# Designing a minibinder against a Sphingomonas TetR/AcrR regulator

The target is a TetR/AcrR family transcriptional regulator from Sphingomonas.

Target sequence: MARQLFIERGFHATGIALIAKLSGVAVQQLYRDFPSKEDIIAAIVAEDCDRFADLATLNSALADDDRGGLRKWLESAASRKDNENDRLFLEIAAEASRNERIHSIFSDIRRLMSDNISRAFAGLAGSDTVQDEHRLLSEAFMIVTIGSTCTRALHQADTHLAGTKLISCLIDGVPR

Starting binder sequence: SESDEELEETLKRYKKILEKILKMAKKGGLKKSKQEIVLNGASYMRRKAERIAKNPKLKKLAEEVLKLIEEIREEISS

Backbone model:
Amino acid sequence: MARQLFIERGFHATGIALIAKLSGVAVQQLYRDFPSKEDIIAAIVAEDCDRFADLATLNSALADDDRGGLRKWLESAASRKDNENDRLFLEIAAEASRNERIHSIFSDIRRLMSDNISRAFAGLAGSDTVQDEHRLLSEAFMIVTIGSTCTRALHQADTHLAGTKLISCLIDGVPR
Amino acid sequence: SESDEELEETLKRYKKILEKILKMAKKGGLKKSKQEIVLNGASYMRRKAERIAKNPKLKKLAEEVLKLIEEIREEISS
């Protein structure tokens, strides 16, 4: 419900009381779980990361030296999201430029994702430690995924194949 | 928010991962660097399973996951 309200009404027009009313949840209960709408955003993003880039799968593949598992994890993390997630990303990204709490949430999530993607690339290379080349691959990965998200949200054309191809190129480019 | 079916699938995936790791740990096959990776993954899964355990429908499965995590920690520390 909150996800849809942020897309339809914008971040500023969507308050916790409105979310509680339309969700059928007591306002006091919602405030207990989410003191601010920024906390709701953080929970939404964390849930999405768990669905497509969960750390249980990453750490299992790293522990087993499972190169196929690392590839699948990276591909899942880069997988196309639905239109709702693309539009939500744009709304939140615009707010981050003028809302320091949203900016901080974005920075924390980006750091976490960059670190884990770097670990996945290091694991693909057979390296026990993350090197600068793995960090550069991680940044390229992030550029491609963010670019694909923005392109889908601004276009109705299917960009899925181009993004997938670029991600495959990054993965295939890892020295063994 | 995740559905009960999605949460159940997550716990089943965690259980499979943890069972494999426990087998490796019992055979003494975990190097020190891999032990750190395993413990980090176990901490992540513990936090998620503890939240899921608040759902009465999934509590039993979540507790099975938590038990496997504890067994792994015991094997690594022995």

All structures and binding outcomes described here are computed predictions, not measurements.

## Round 1: Y14D/K20V/N40A

In the binder's first helix, Y14 packs against target A56 and K20 forms a salt bridge with target D64. Binder N40, in the second helix, only grazes target N59.

Predicted binding is greatly reduced, and the starting design stays. The variant has no reliable bound structure. Losing both a ring and a charge pair probably hurts, as may adding an aspartate near an acidic surface, but the three effects cannot be separated.

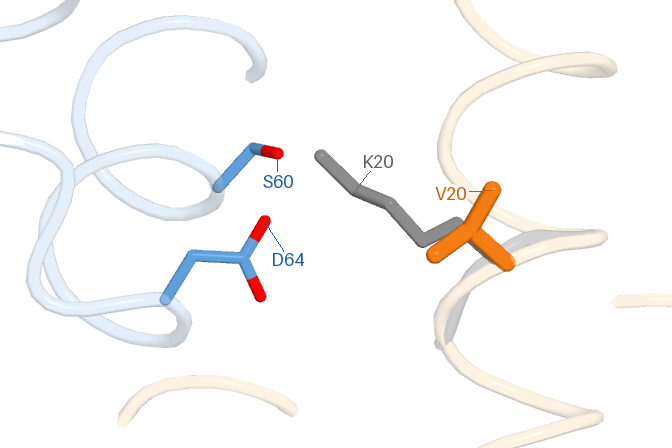
K20V overlaid on the earlier pose near target S60 and D64, with the old side chain gray, the new one orange and target residues blue. Only one of the repeated predictions is pictured each time, with dashes for its possible hydrogen bonds; the text follows the consensus of the predictions, so the two can differ.

## Round 2: I17V/I37Y/Y44F

Binder I17, in the first helix, rests on target A56 and S60. In the second helix, I37 lies against target N59, L62 and A63, while Y44 covers target L55 and A56 and hydrogen-bonds to target D50.

The combination is a much poorer predicted binder and is dropped. No dependable pose emerges. Shortening one side chain, enlarging another and removing a hydroxyl could each disturb the fit.

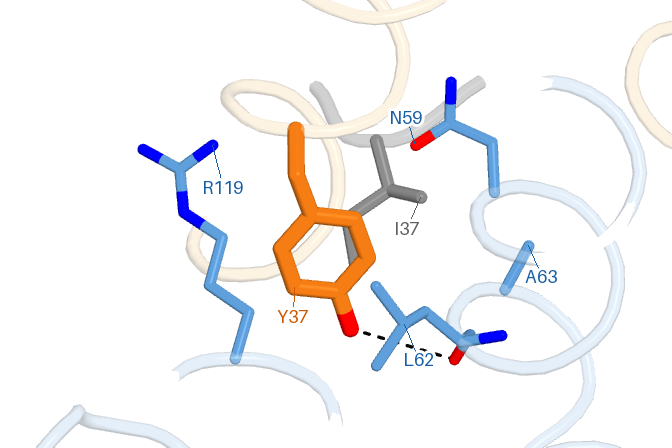
I37Y beside target N59, L62, A63 and R119.

## Round 3: K34R

Binder K34, early in the second helix, hydrogen-bonds to the backbone of target L62, packs on target A63 and pairs with target D65.

This mutation is predicted to impair binding severely, so lysine stays. The model cannot place the variant with confidence. Arginine keeps the positive charge, which suggests that shape matters: its broad, flat guanidinium may not satisfy the backbone and the carboxylate together as lysine's compact amine does.

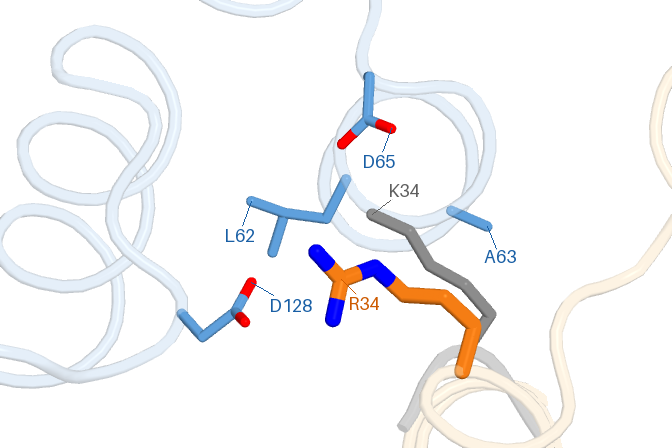
K34R overlaid on the earlier pose near target L62, A63 and D65.

## Round 4: E2Q/R13K/K34R

Binder E2, in the N-terminal loop, touches target E47 and hydrogen-bonds to it through the backbone, bringing like charges close. R13, in the first helix, pairs with target D54, and K34 engages target L62, A63 and D65.

The result is a large predicted loss, with no settled pose, and the set is discarded. K34R alone causes a similar loss, so this round shows only that the other two mutations do not rescue it.

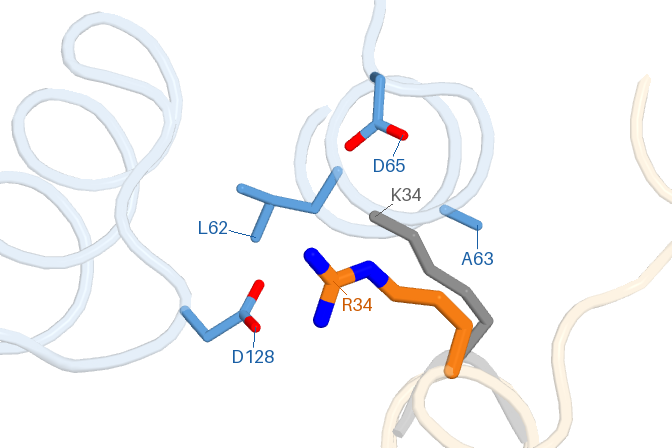
K34R overlaid on the earlier pose, with target L62, A63, D65 and D128.

## Round 5: E2Q/I17S

Binder E2 sits against target E47, and binder I17 covers target A56 and S60.

Predicted binding falls sharply, and neither mutation is kept. The binding mode becomes uncertain. Glutamine should relieve charge repulsion, so the likelier cause is the small, polar serine, which gives up most of isoleucine's packing surface.

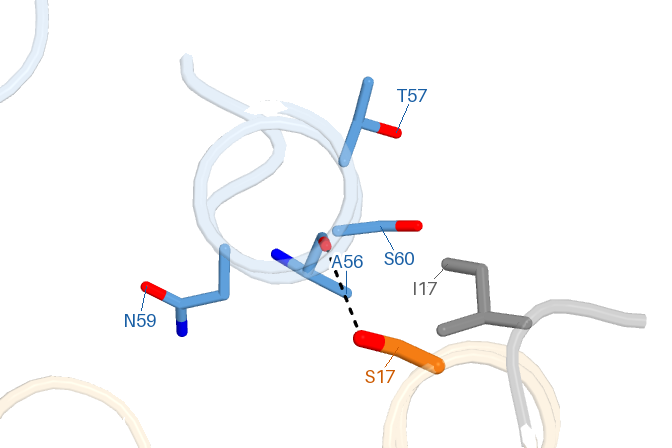
I17S beside target A56, T57, N59 and S60.

## Round 6: I37F

Binder I37 packs on target N59, L62 and A63.

The variant is a far poorer predicted binder, lacks a credible pose and is set aside. Hydrophobicity alone seems insufficient here. A six-membered ring may be too bulky, which would also fit the loss in round 2, where tyrosine occupies this position.

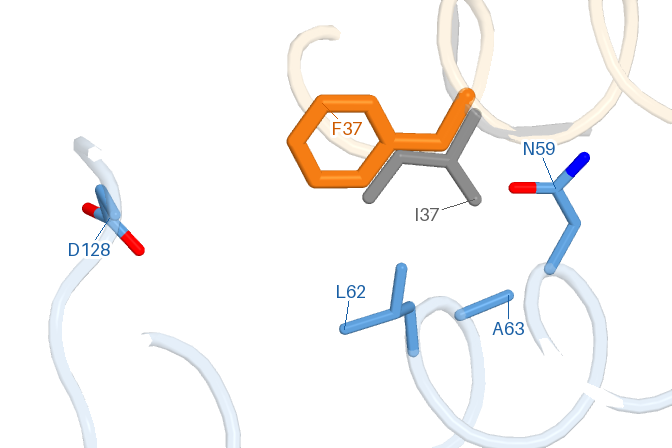
I37F overlaid on the earlier pose near target N59, L62 and A63.

## Round 7: I17V/K48E

Binder I17 contacts target A56 and S60, and K48, in the second helix, forms a salt bridge with target D50.

The pair is predicted to impair binding greatly and is not retained. Its placement is unresolved. Glutamate would turn attraction to target D50 into repulsion, while valine offers one carbon less for packing. Either or both could be responsible.

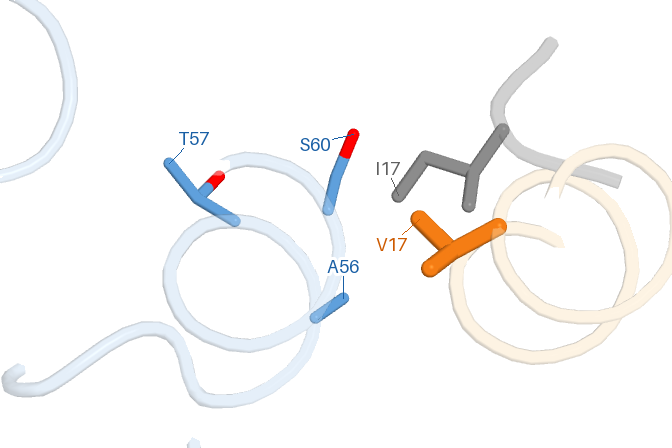
I17V beside target A56, T57 and S60.

## Round 8: Y44F

Binder Y44 lays its ring on target L55 and A56 and hydrogen-bonds to target D50.

Predicted binding is reduced, though less drastically than in the preceding rounds, and the starting design remains the best design so far. Again there is no trustworthy pose. Only the hydroxyl is removed, so its bond to target D50 probably helps position the starting design.

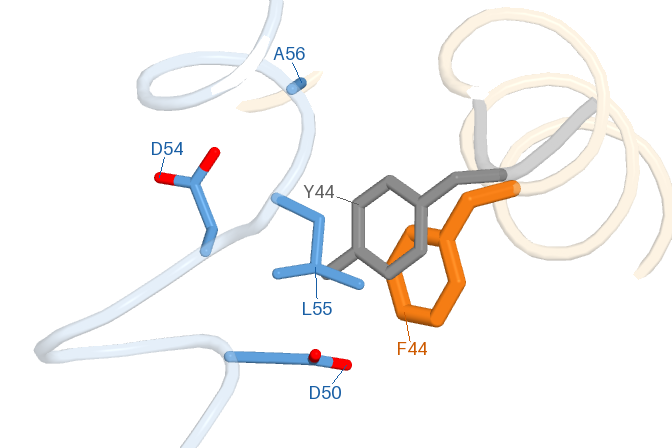
Y44F overlaid on the earlier pose near target D50, L55 and A56.

## Round 9: E2L/I37H/S43A

Binder E2 lies against target E47, and I37 against target N59, L62 and A63. Binder S43, in the second helix, has no lasting contact with the target.

Predicted binding is improved, and all three mutations are carried forward. H37 still packs on target L62 and A63 and adds a hydrogen bond to target R119. Binder L2 only brushes target E47 and R51, and A43 stays clear. Binder E6 loses its salt bridge to target R51, and binder I17 its contact with target S60.

The new hydrogen bond, the removal of a repulsive charge and alanine's preference for helices may all contribute, but none is tested alone.

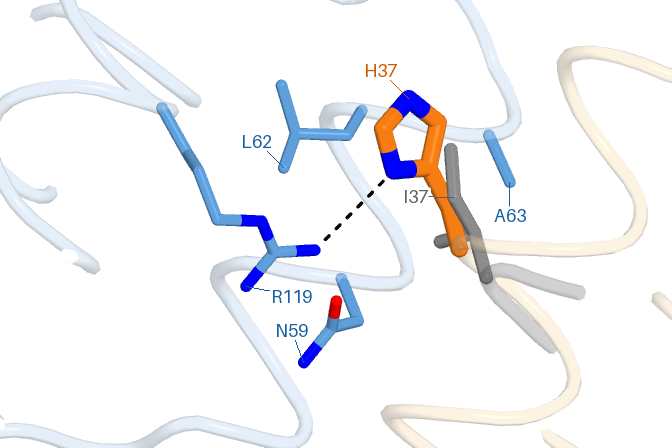
I37H beside target N59, L62, A63 and R119.

## Round 10: R13K/R73V

Binder R13 pairs with target D54, while R73, in the third helix, makes no steady contact with the target.

The pair brings a predicted gain and becomes part of the best design so far. K13 keeps the salt bridge, and V73 remains off the interface. The contacts do not explain the gain.

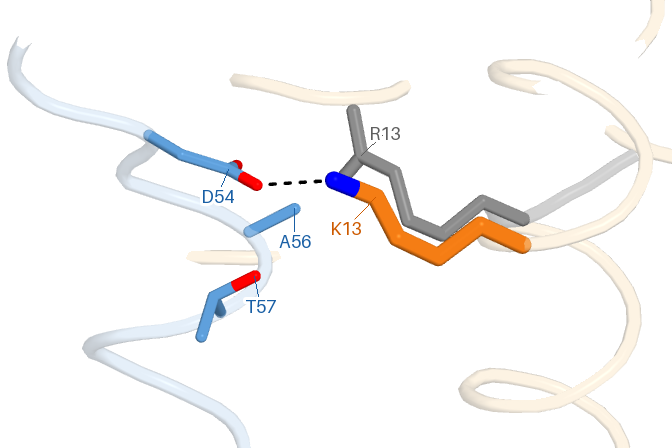
R13K beside target D54, A56 and T57.

## Round 11: K59R

Binder K59 lies in the third helix, without a persistent target contact.

Predicted binding is essentially unchanged, and lysine is retained. R59 does not engage the target either. The swap that is so costly at binder position 34 is probably tolerated here because it has no partner to fit.

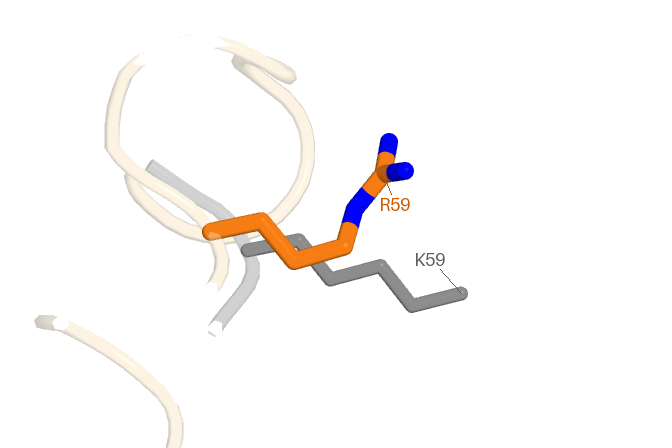
K59R, with no target residue close enough to be drawn.

## Round 12: K13R/K20E

In the binder's first helix, K13 and K20 form salt bridges with target D54 and D64, respectively.

A large predicted loss follows, with no well-defined complex, and both lysines stay. Arginine at position 13 has already supported a bound pose, so suspicion falls mainly on E20, which would face target D64 with a like charge.

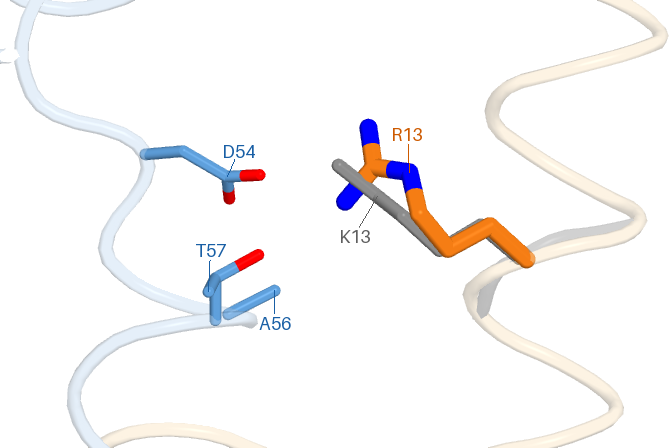
K13R overlaid on the earlier pose near target D54, A56 and T57.

## Round 13: L2E/H37N/V73Y

Binder L2 grazes target R51, and V73 is off the interface. Binder H37 packs on target L62 and A63 and hydrogen-bonds to target R119.

Predicted binding is much reduced, and the mutations are dropped. Yet N37 keeps histidine's contacts, E2 still grazes target R51, and Y73 has no steady partner. Binder Y44 even regains its hydrogen bond to target D50 and packs against it. These contacts do not account for the loss, a reminder that similar interfaces can fare very differently.

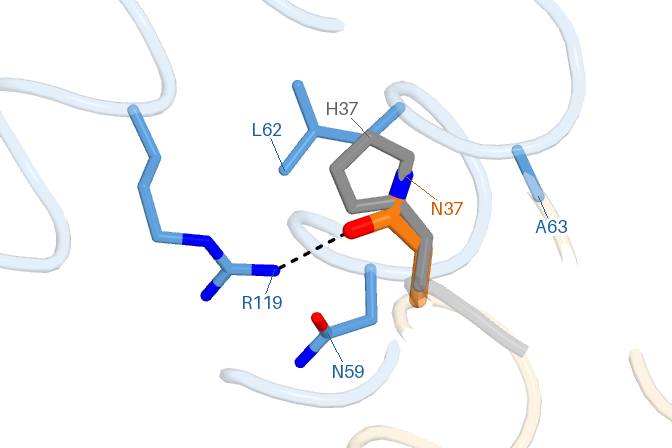
H37N beside target N59, L62, A63 and R119.

## Round 14: I17A/H37Q

Binder I17 rests on target A56 and, once more, S60. Binder H37 contacts target L62, A63 and R119.

This variant is a much poorer predicted binder, with no convincing pose, and is not kept. Alanine removes most of a packing side chain, and flexible glutamine may stand in poorly for histidine's ring. Every variant that shrinks I17 has lost ground, though always alongside other mutations.

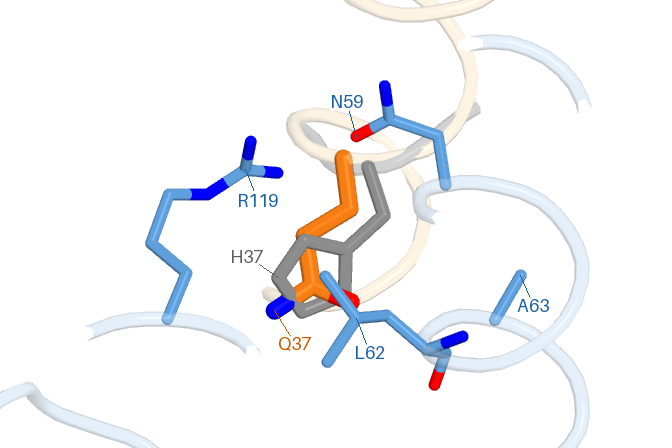
H37Q overlaid on the earlier pose near target L62, A63 and R119.

## Round 15: I21F

Binder I21, one helical turn beyond I17, makes no sustained contact with the target.

The mutation is predicted to improve binding and is kept. F21 packs on target S60. Nearby, binder K20 gains a hydrogen bond to target S60 and packing against target D64, while binder M24 meets target A63. The larger ring probably fills a gap and helps seat this end of the helix.

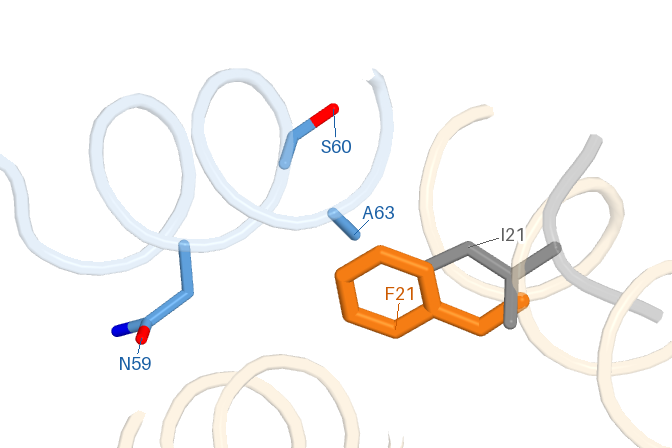
I21F beside target N59, S60 and A63.

## The final design

The best design overall carries E2L/R13K/I21F/I37H/S43A/R73V. It is a far better predicted binder than the starting design, and its interface is modelled with confidence.

Final binder sequence: SLSDEELEETLKKYKKILEKFLKMAKKGGLKKSKQEHVLNGAAYMRRKAERIAKNPKLKKLAEEVLKLIEEIVEEISS

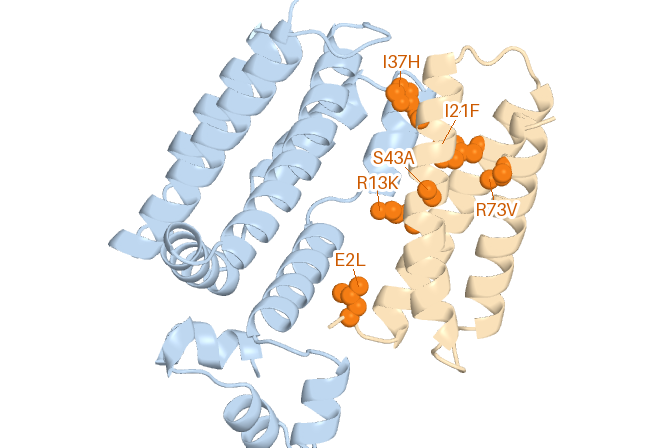
The final complex, with the target pale blue, the binder pale orange and side chains that differ from the start as orange spheres.

## What the target wants from a binder

The predictions favor two helices that cover the target's small and nonpolar side chains. Binder Y14, I17, Y44 and M45 gather around target A56, while F21 reaches target S60 and M24 meets target A63. Position 21 benefits from phenylalanine, and position 17 appears to need isoleucine's bulk. Tyrosine is preferred to phenylalanine at position 44, although its bond to target D50 is absent from the final model.

Around this core, the predictions favor positive side chains facing the target's aspartates. Binder K13 pairs with target D54 and hydrogen-bonds to target T57. Binder K20, K31, K34 and R51 pair with target D64, D128, D65 and D50, respectively. At binder position 37, the best designs use histidine, which combines packing with a hydrogen bond to target R119.

The clearest things to avoid are arginine at binder position 34 and phenylalanine at 37 or 44, each a predicted loss on its own. Acidic residues at 14, 20 or 48 and smaller residues at 17 also look unfavorable, though that evidence comes only from combined mutations.